Designing a minibinder against ribosome hibernation promotion factor

The target is ribosome hibernation promotion factor, a bacterial protein that helps park idle ribosomes; the chain shown may be one domain of it: MSVRVSGKHMEIGDSFRVRIGEQIEQAVTKYFDGGYSSQVTVEKSGSRFSADCKLHLDTGVVLQANGQANEPQSAFDAASERIEKRLRRYKRKLKDHHNGNGQNSTEVAYRVMDSVPFEDEEVPDDYAPTIVAETTKQLRTMSVANAVMALDMTDEPVLMFRSPGKDDLNIVYRRNDGNIGWIDAANIKA

The binder is a 64-residue minibinder of three helices, and the starting design reads: SSILEKAFEAFVNREGNKLDVLIALLAILKEFLEESTDEKQRKELREAIKDVEKQIKIEQKKQQ

This is the structural model for those sequences.
């Protein structure tokens, strides 16, 4: 268990830090029986607070949510609630090696290919807007199905990634109608 | 390349808001459309551009 809590433009009190850790552990262990780490940042901006909660599961999956409120606890509660809903959704897909993967009932909307697990790679802020250290060579390689799931676990509007076995750029994005769109940029010169 | 550098700037900004990311995505999609020669791909890009333009308008109203 590893929960890091940071403040931006504010101090995080000991009782608040403990409460954040307990809430995250309670939410995670309800749905997931493996190792995890979490990074929580609470930021004060004028009279408003935002909480960004990132959860890294030992399966390689990252969940992320942001919450905003007029009080720091309320901002975190909003983010935490969304994380828990995403954990519940992930558990359905993760129940998995004991029950098999079963048919993905939402595949029509996502064009699902395979299950999620990634090789272990330390990438800070994976599901904030895609972080490219130098060039697109640093983009994560994943299937479209995994990219759709990864996007769905965050509040981000878009995810860029590379196809397995090819050097093709891909984009999945959240459409206004609630579906996920996929742009295959194959054969587009960068 | 310049397309990838634009994507880097738009998506690596950890403090960027949704509107900024959508504007960057729109710019990238338009660049892709200018370079694309595949009609199926071009059709998908035009649909994505339309959708992202709608999202930008909605997001702009929320910030007003």
């Amino acid at each position: 268990m590893s929960v890091r809590v940071s403040g931006k433009h504010m101090e995080i009190g000991d009782s608040f830090r403990v409460r954040i850790g307990e809430q995250i552990e309670q939410a995670v262990t309800k749905y997931f029986d493996g190792g995890y780490s979490s990074q929580v940042t609470v930021e004060k901006s004028g009279s408003r607070f935002s909480a960004d909660c990132k959860l890294h599961l030992d399966t390689g999956v990252v969940l992320q949510a942001n919450g905003q409120a007029n009080e720091p606890q309320s901002a975190f509660d909003a983010a935490s609630e969304r994380i828990e809903k995403r954990l519940r959704r992930y558990k359905r897909k993760l129940k998995d090696h004991h029950n098999g993967n079963g048919q993905n009932s939402t595949e029509v909307a996502y064009r699902v290919m395979d299950s999620v697990p990634f090789e272990d790679e330390e990438v800070p802020d994976d599901y904030a807007p895609t972080i490219v250290a130098e060039t697109t060579k640093q983009l994560r390689t994943m299937s479209v199905a995994n990219a759709v799931m990864a996007l769905d676990m965050t509040d981000e509007p878009v995810l860029m990634f590379r196809s397995p076995g090819k050097d093709d750029l891909n984009i999945v994005y959240r459409r206004n109608d609630g579906n996920i769109g996929w742009i295959d940029a194959a054969n587009i010169k960068a | 390349s310049s397309i990838l550098e634009k994507a880097f700037e738009a998506f690596v900004n950890r403090e960027g808001n949704k509107l900024d990311v959508l504007i960057a995505l729109l710019a990238i999609l338009k660049e892709f459309l200018e370079e694309s020669t595949d009609e199926k791909q071009r059709k998908e890009l035009r649909e994505a551009i339309k959708d992202v333009e709608k999202q930008i308008k909605i997001e702009q109203k929320k910030q007003q």

Everything said here about structure and binding is computed; nothing has been measured in a laboratory.

The site is a strand surface with an oily centre: the target's Val158, Met160, Leu169, Ile171, Tyr173 and Ile183, with Ile188 at one side. Loops frame it, and Glu156 and Pro157 form one edge. In the starting model, the binder's helix 1 sets Ala7 and Phe11 against Met160. Helix 2 lays Val21 on Pro157, Leu25 on Val158, Ile171 and Tyr173, and Phe32 on the patch around Ile183 and Ile188. Helix 3 brings polar side chains: Gln41, Asp51 and Gln55 hydrogen-bond to the target's backbone at Asp184 and Ala186, at Asn176, and at Arg174. In each trial, swaps are made together on the best design so far, the parent sequence.

Trial 1 makes four swaps: Val12Phe, Val21Pro, Leu22Ala and Gln55Trp. In the parent sequence Val12 has no lasting contact, Val21 rests on the target's Pro157, Leu22 grazes the same proline, and Gln55 bonds to the backbone of Arg174 and lies against Asn176. Predicted affinity falls sharply, and the model finds no dependable placement for the binder. The parent sequence stays. One likely contributor is Val21Pro, since proline fits poorly inside a helix, but four swaps together cannot prove it.

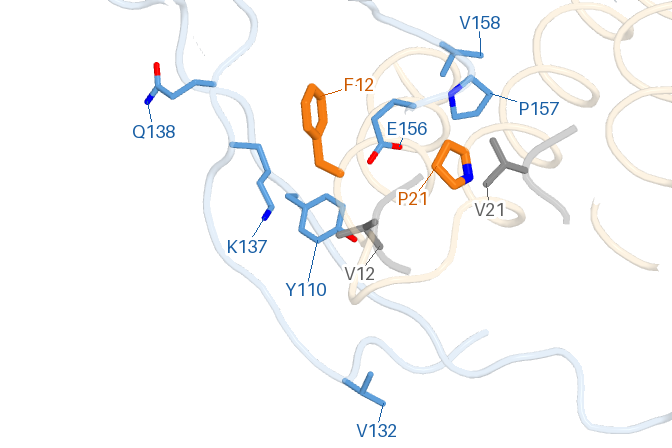
Close-up of Val12Phe and Val21Pro, with the old side chains in gray, the new ones in orange, and target residues including Glu156, Pro157 and Val158 in blue. Only one of the repeated predictions is pictured each time, with dashes for its possible hydrogen bonds; a bond that most other predictions lack is treated as absent in the text.

Trial 2 tries Ala7Val, Phe8Leu, Val12Gln and Val21Ile. Ala7 touches the target's Met160 and Val21 touches Pro157, while Phe8 and Val12 have no steady partner. Predicted affinity holds level, so the parent sequence is kept. The binder shifts a little, yet Val7 still meets Met160 and Ile21 still meets Pro157. The likely reason for so little change is that oily residues replace oily ones at both contacts.

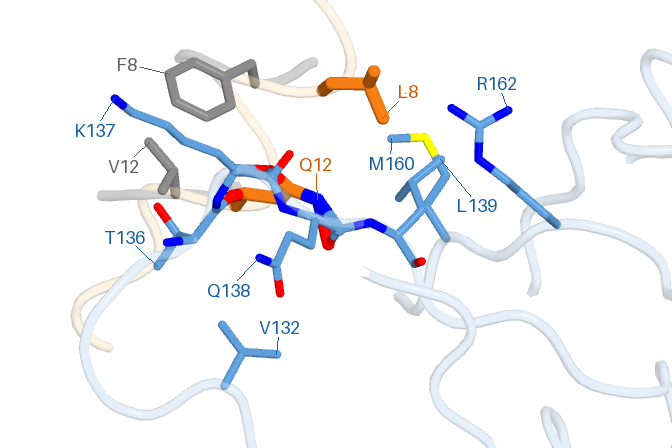
Close-up of Phe8Leu and Val12Gln, with target residues including Lys137, Gln138, Leu139 and Met160.

Trial 3 combines Ala7Leu, Arg14Asn and Leu25Ile. Ala7 sits on the target's Met160, Arg14 lies in the loop after helix 1 without a steady contact, and Leu25 covers Val158, Ile171 and Tyr173. Predicted affinity drops a long way and the placement becomes unreliable; the parent sequence stays. Leucine and isoleucine are equally oily and differ only in shape, so the contacts do not show which swap does the damage.

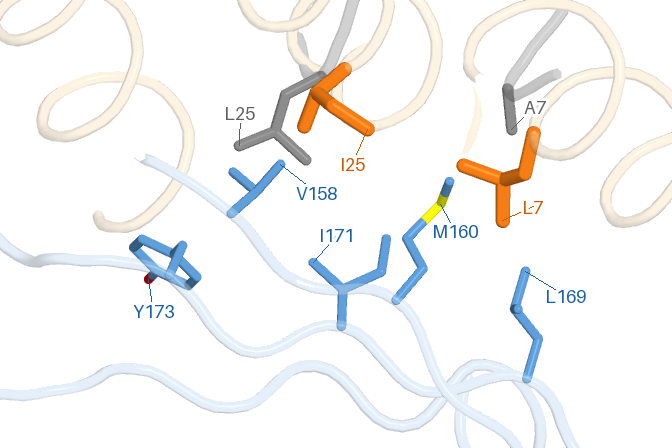
Close-up of Leu25Ile and Ala7Leu, with the target's Val158, Met160, Leu169, Ile171 and Tyr173.

Trial 4 brings in Phe8Lys, Val12Met and Phe32Leu. Phe8 and Val12 touch nothing steadily, whereas Phe32 spreads over the target's Leu169, Ile171, Ile183, Ala185 and Ile188. Predicted affinity rises plainly, and all three swaps carry forward into a new parent sequence. Lys8 now brushes Leu139, Met12 brushes Lys137, and Leu32 keeps only Ala185 and Ile188. The smaller side chain makes fewer contacts, so the contact pattern does not explain the gain.

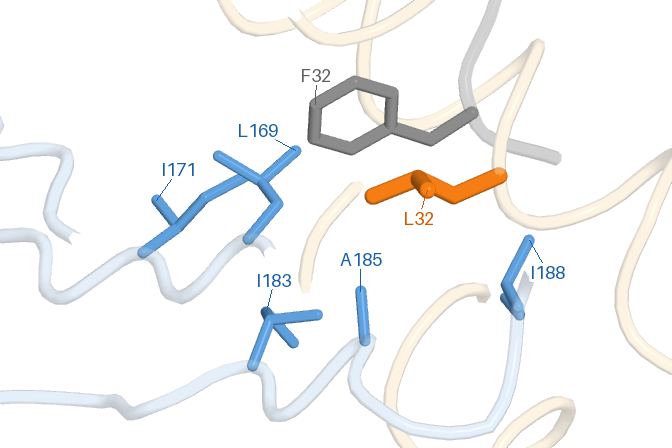
Close-up of Phe32Leu, with the target's Leu169, Ile171, Ile183, Ala185 and Ile188.

Trial 5 swaps Ile3Val, Asn17Lys, Gln41Arg and Ile58Leu. Ile3 lies on the target's Ala190, Asn17 is free, Ile58 grazes Asn176, and Gln41 bonds to the backbone of Asp184 while resting on Ile188. Predicted affinity falls heavily, with no trustworthy placement, and the parent sequence is unchanged. Arginine is longer than glutamine and charged, so it may not replace Gln41's contacts, though the other swaps could share the blame.

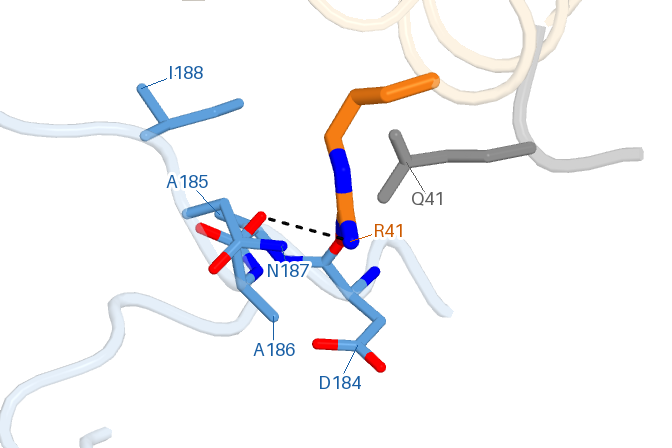
Close-up of Gln41Arg, with the target's Asp184, Ala185, Ala186, Asn187 and Ile188.

Trial 6 pairs Leu4Ala and Ala7Pro with Glu35Asp. In the current parent sequence Leu4 covers the target's Leu169, Ala7 lightly meets Met160, and Glu35 lies along Ile188. Predicted affinity falls by a large margin and the placement is lost, so nothing carries forward. Two of the swaps shorten a contacting side chain and the third puts proline in a helix; any of these could plausibly hurt, and the trial does not separate them.

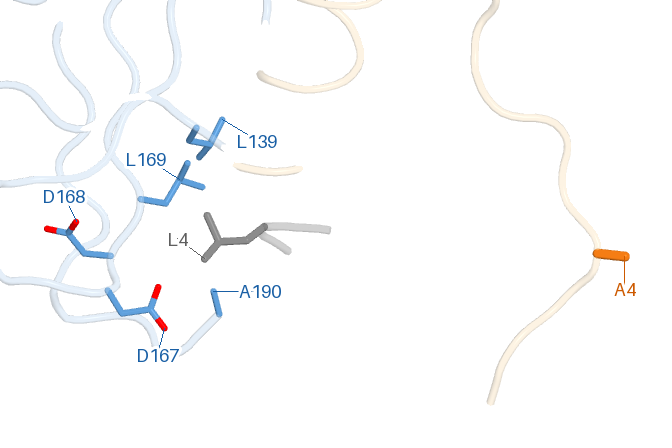
Close-up of Leu4Ala, laid onto the earlier design's pose, with the target's Leu139, Asp167, Asp168, Leu169 and Ala190.

Trial 7 needs only two swaps, Arg14Glu and Leu25Ala. Arg14 has no steady contact, while Leu25 rests on the target's Val158 and Ile171. The result is a steep fall in predicted affinity without a reliable placement, and the parent sequence stands. Alanine is much smaller than leucine, so the likeliest loss is oily cover over Val158 and Ile171, although the reversed charge at position 14 is not ruled out.

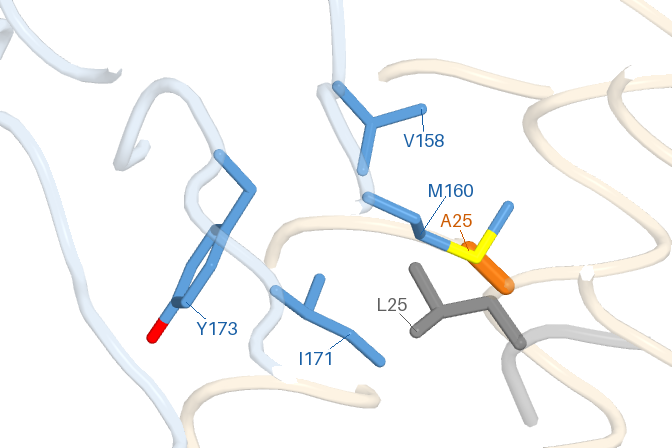
Close-up of Leu25Ala, with the target's Val158, Met160, Ile171 and Tyr173.

Trial 8 makes the swaps Arg14Lys and Leu29Gly. Arg14 is again free of the target, and Leu29 makes light contact with Ile171 and Ile183. Predicted affinity falls far below that of the parent sequence, which is retained, and the model cannot settle the binder. Since Arg14Lys preserves the positive charge, Leu29Gly is the more likely culprit: it removes the whole oily side chain.

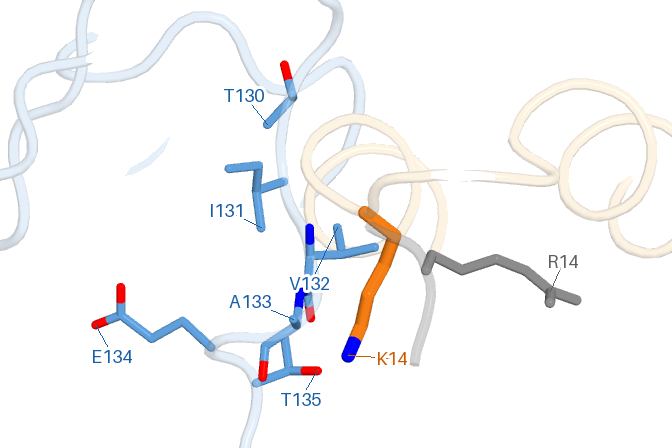
Close-up of Arg14Lys, laid onto the earlier design's pose, with target residues Thr130 to Thr135.

Trial 9 tests Ile3Leu, Glu15Gln, Leu29Tyr and Glu44Gln. Ile3 rests on the target's Ala190, Glu15 skims Ala133, Leu29 lightly meets Ile171 and Ile183, and Glu44 skims Ile183. Predicted affinity again falls sharply, the placement is uncertain, and the parent sequence remains. Tyrosine is bulkier than leucine and more polar, which may suit this oily spot badly, but the four swaps are not separated.

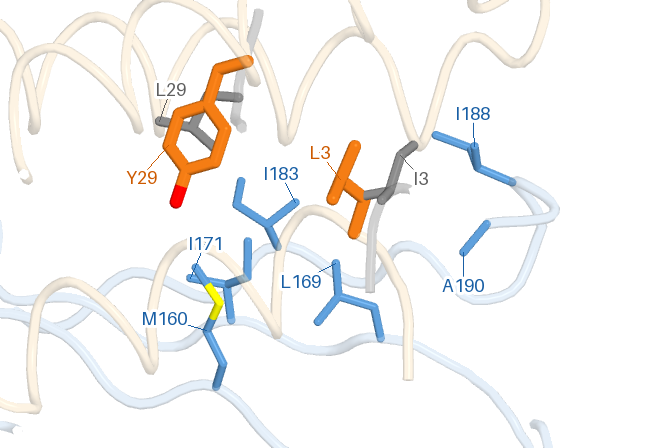
Close-up of Ile3Leu and Leu29Tyr, laid onto the earlier design's pose, with target residues including Met160, Ile171, Ile183 and Ala190.

Trial 10 joins Leu4Phe, Leu25Met, Ser36Ala and Leu45Gln. Each old residue has a partner on the target: Leu4 has Leu169, Leu25 has Val158 and Ile171, Ser36 has Ile188, and Leu45 has Ile183. Predicted affinity falls a long way, with no dependable placement, and the parent sequence is kept. Leu45Gln is one candidate, because it sets a polar side chain against oily Ile183.

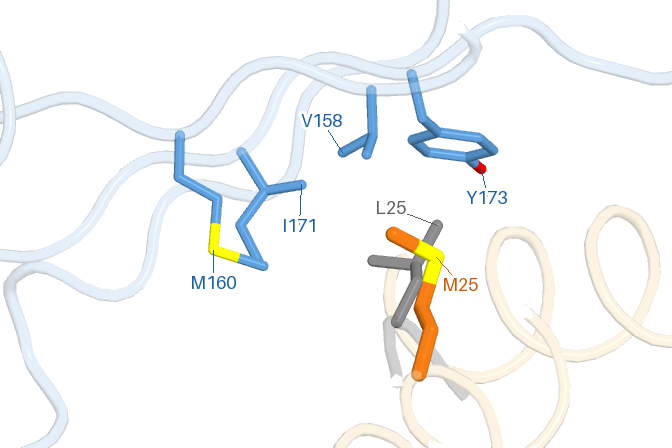
Close-up of Leu25Met, laid onto the earlier design's pose, with the target's Val158, Met160, Ile171 and Tyr173.

Trial 11 introduces two tyrosines, Lys8Tyr and Lys18Tyr. Lys8 only brushes the target's Leu139, while Lys18 lies against Pro157. Predicted affinity rises plainly, and both swaps enter the parent sequence. Tyr8 now lies on Lys137, and Tyr18 covers both Glu156 and Pro157. Elsewhere the binder's Arg14 gains a salt bridge with Glu156, while Leu4 loses Leu169. The broad aromatic rings probably offer more contact surface than the lysines did, though the two swaps are not tested apart.

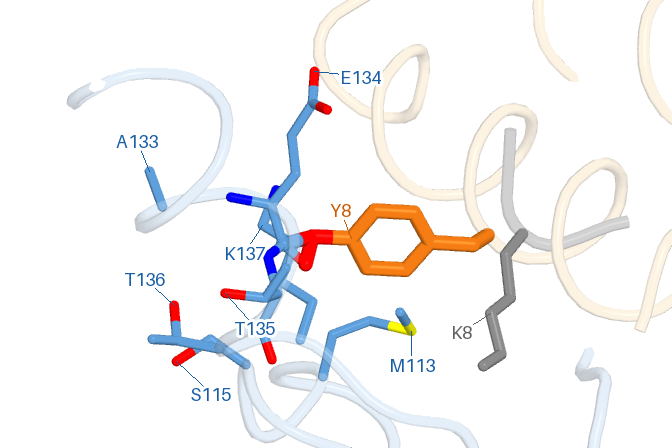
Close-up of Lys8Tyr, with target residues including Met113, Glu134, Thr136 and Lys137.

Trial 12 is another pair, Val21Lys and Lys57Arg. Val21 sits on the target's Pro157, and Lys57 has no steady contact. Predicted affinity falls far, the placement dissolves, and the parent sequence stays. Lys57Arg keeps its charge, so Val21Lys draws more suspicion, but with no reliable placement to inspect, the contacts cannot say why it would fail here.

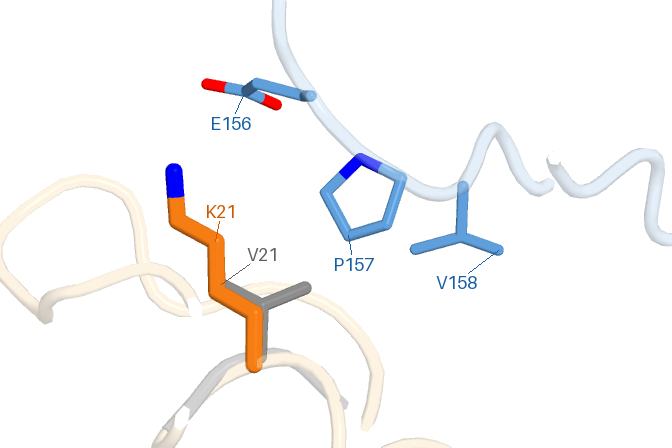
Close-up of Val21Lys, laid onto the earlier design's pose, with the target's Glu156, Pro157 and Val158.

Trial 13 combines Ala7Val, Phe11Tyr, Arg14Asn and Leu32Phe. Ala7 now has no steady contact, Phe11 lies on the target's Met160, Arg14 holds its salt bridge with Glu156, and Leu32 touches Leu169, Ala185 and Ile188. Predicted affinity falls sharply, although this time the binder keeps a clear placement; the parent sequence is retained. Val7 gains Met160 and Leu169, and Tyr11 keeps Met160, but Asn14 touches nothing and Phe32 lets go of Leu169. Losing the charge pair with Glu156 is a plausible part of the fall.

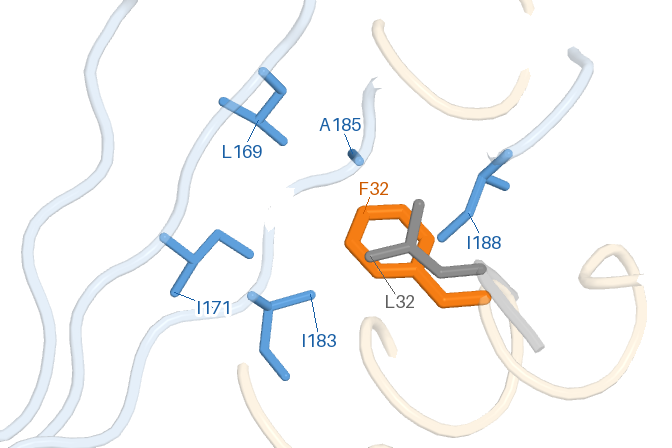
Close-up of Leu32Phe, with the target's Leu169, Ile171, Ile183, Ala185 and Ile188.

Trial 14 swaps Ala7Phe, Tyr8Gln and Ile58Asn. Ala7 is free, Tyr8 lies on the target's Lys137, and Ile58 grazes Asn176. Predicted affinity is essentially unchanged, so the parent sequence stays. Phe7 reaches Met160, but the binder's Phe11 and Ile28 both lose it. Gln8 hydrogen-bonds to the backbone of Lys137, Leu4 picks up Leu139, and Asn58 still grazes Asn176. Gains and losses seem roughly to cancel.

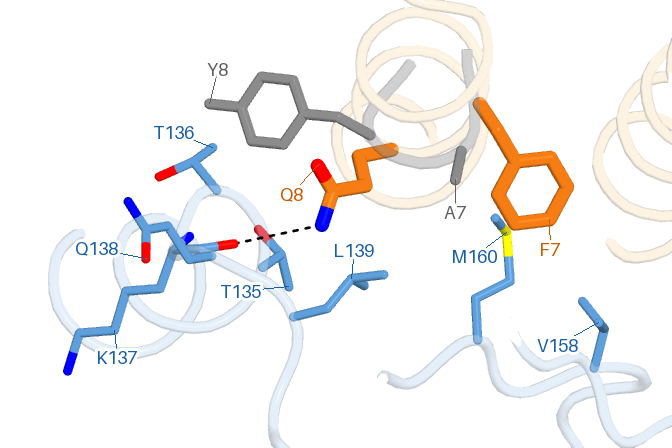
Close-up of Tyr8Gln and Ala7Phe, with target residues including Lys137, Gln138, Leu139 and Met160.

Trial 15 brings together Arg14Pro, Val21Lys, Leu25Phe and Glu44Ile. Arg14 pairs with the target's Glu156, Val21 rests on Pro157, Leu25 on Val158, and Glu44 skims Ile183. Predicted affinity rises plainly, and all four swaps join the parent sequence. The binder shifts: Pro14 has no steady contact, but Lys21 now makes the salt bridge with Glu156 and still touches Pro157. Phe25 spans Val158, Met160, Ile171 and Tyr173, and Ile44 skims Trp182 and Ile183. Leu4 regains Leu169, and Tyr8 moves to Gln138. A larger aromatic side chain over the oily centre, with the charge pair preserved, probably helps.

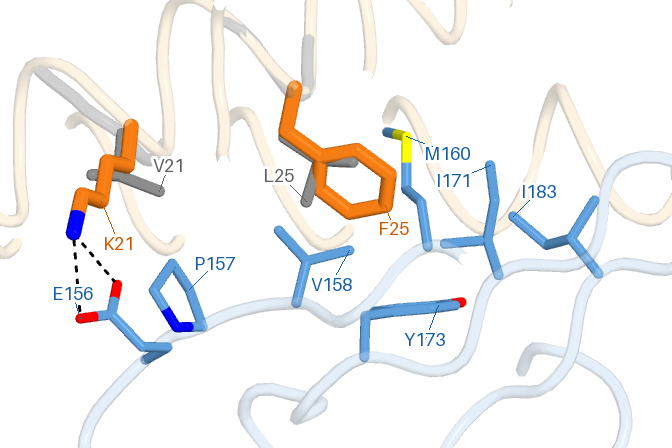
Close-up of Leu25Phe and Val21Lys, with the old binder laid onto the new pose and target residues including Glu156, Pro157, Met160, Ile171 and Tyr173.

The design from trial 15 is the best of the series, with predicted affinity far above that of the starting design: SSILEKAYEAFMNPEGNYLDKLIAFLAILKELLEESTDEKQRKILREAIKDVEKQIKIEQKKQQ

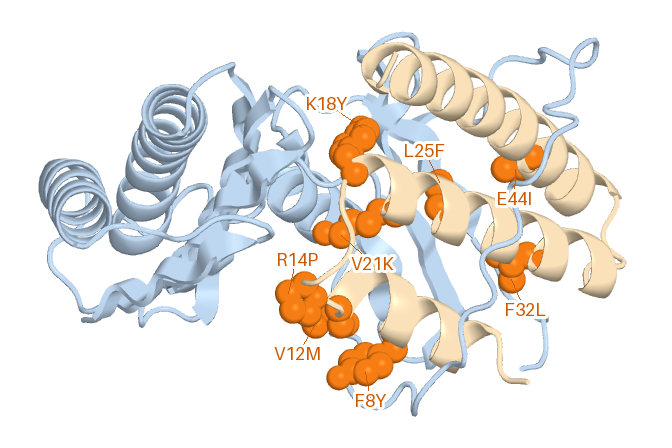
The whole final complex, with the target in pale blue, the binder in pale orange, and the side chains that differ from the start as orange spheres.

What does this target want from a binder, as far as the predictions show? Above all, they favor oily cover over the central strands. Position 25 carries much of this: phenylalanine there is part of the best design, while isoleucine, alanine and methionine each appear in trials that fall sharply, always with other swaps. Phe11 and Ile28 add cover on the target's Met160, Leu4 on Leu169, and Leu45 on Ile183. Position 32 appears to prefer leucine to phenylalanine, in both directions of exchange, but never in isolation. Leu29 is best left alone, since glycine and tyrosine both accompany large falls.

At the Glu156 and Pro157 edge, the predictions favor Tyr18 together with one positive side chain that pairs with Glu156. Arg14 fills that role first and Lys21 later. Lys21 also appears in a sharp fall while Arg14 is still present, so its value seems to depend on its surroundings. Position 8 is more forgiving: tyrosine and glutamine come out level in combination.

On helix 3, the sensible course is to keep Gln41, Asp51 and Gln55, whose side chains bond to the target's backbone; in the final model Asp51 also forms a salt bridge with Arg175. Swaps at 41 and 55 occur only in trials that fall, and 51 is never tested. Finally, avoid proline within the helices, small or polar replacements at the oily contacts, and the assumption that an added contact means a gain: new contacts with Met160 from position 7 never bring a predicted improvement.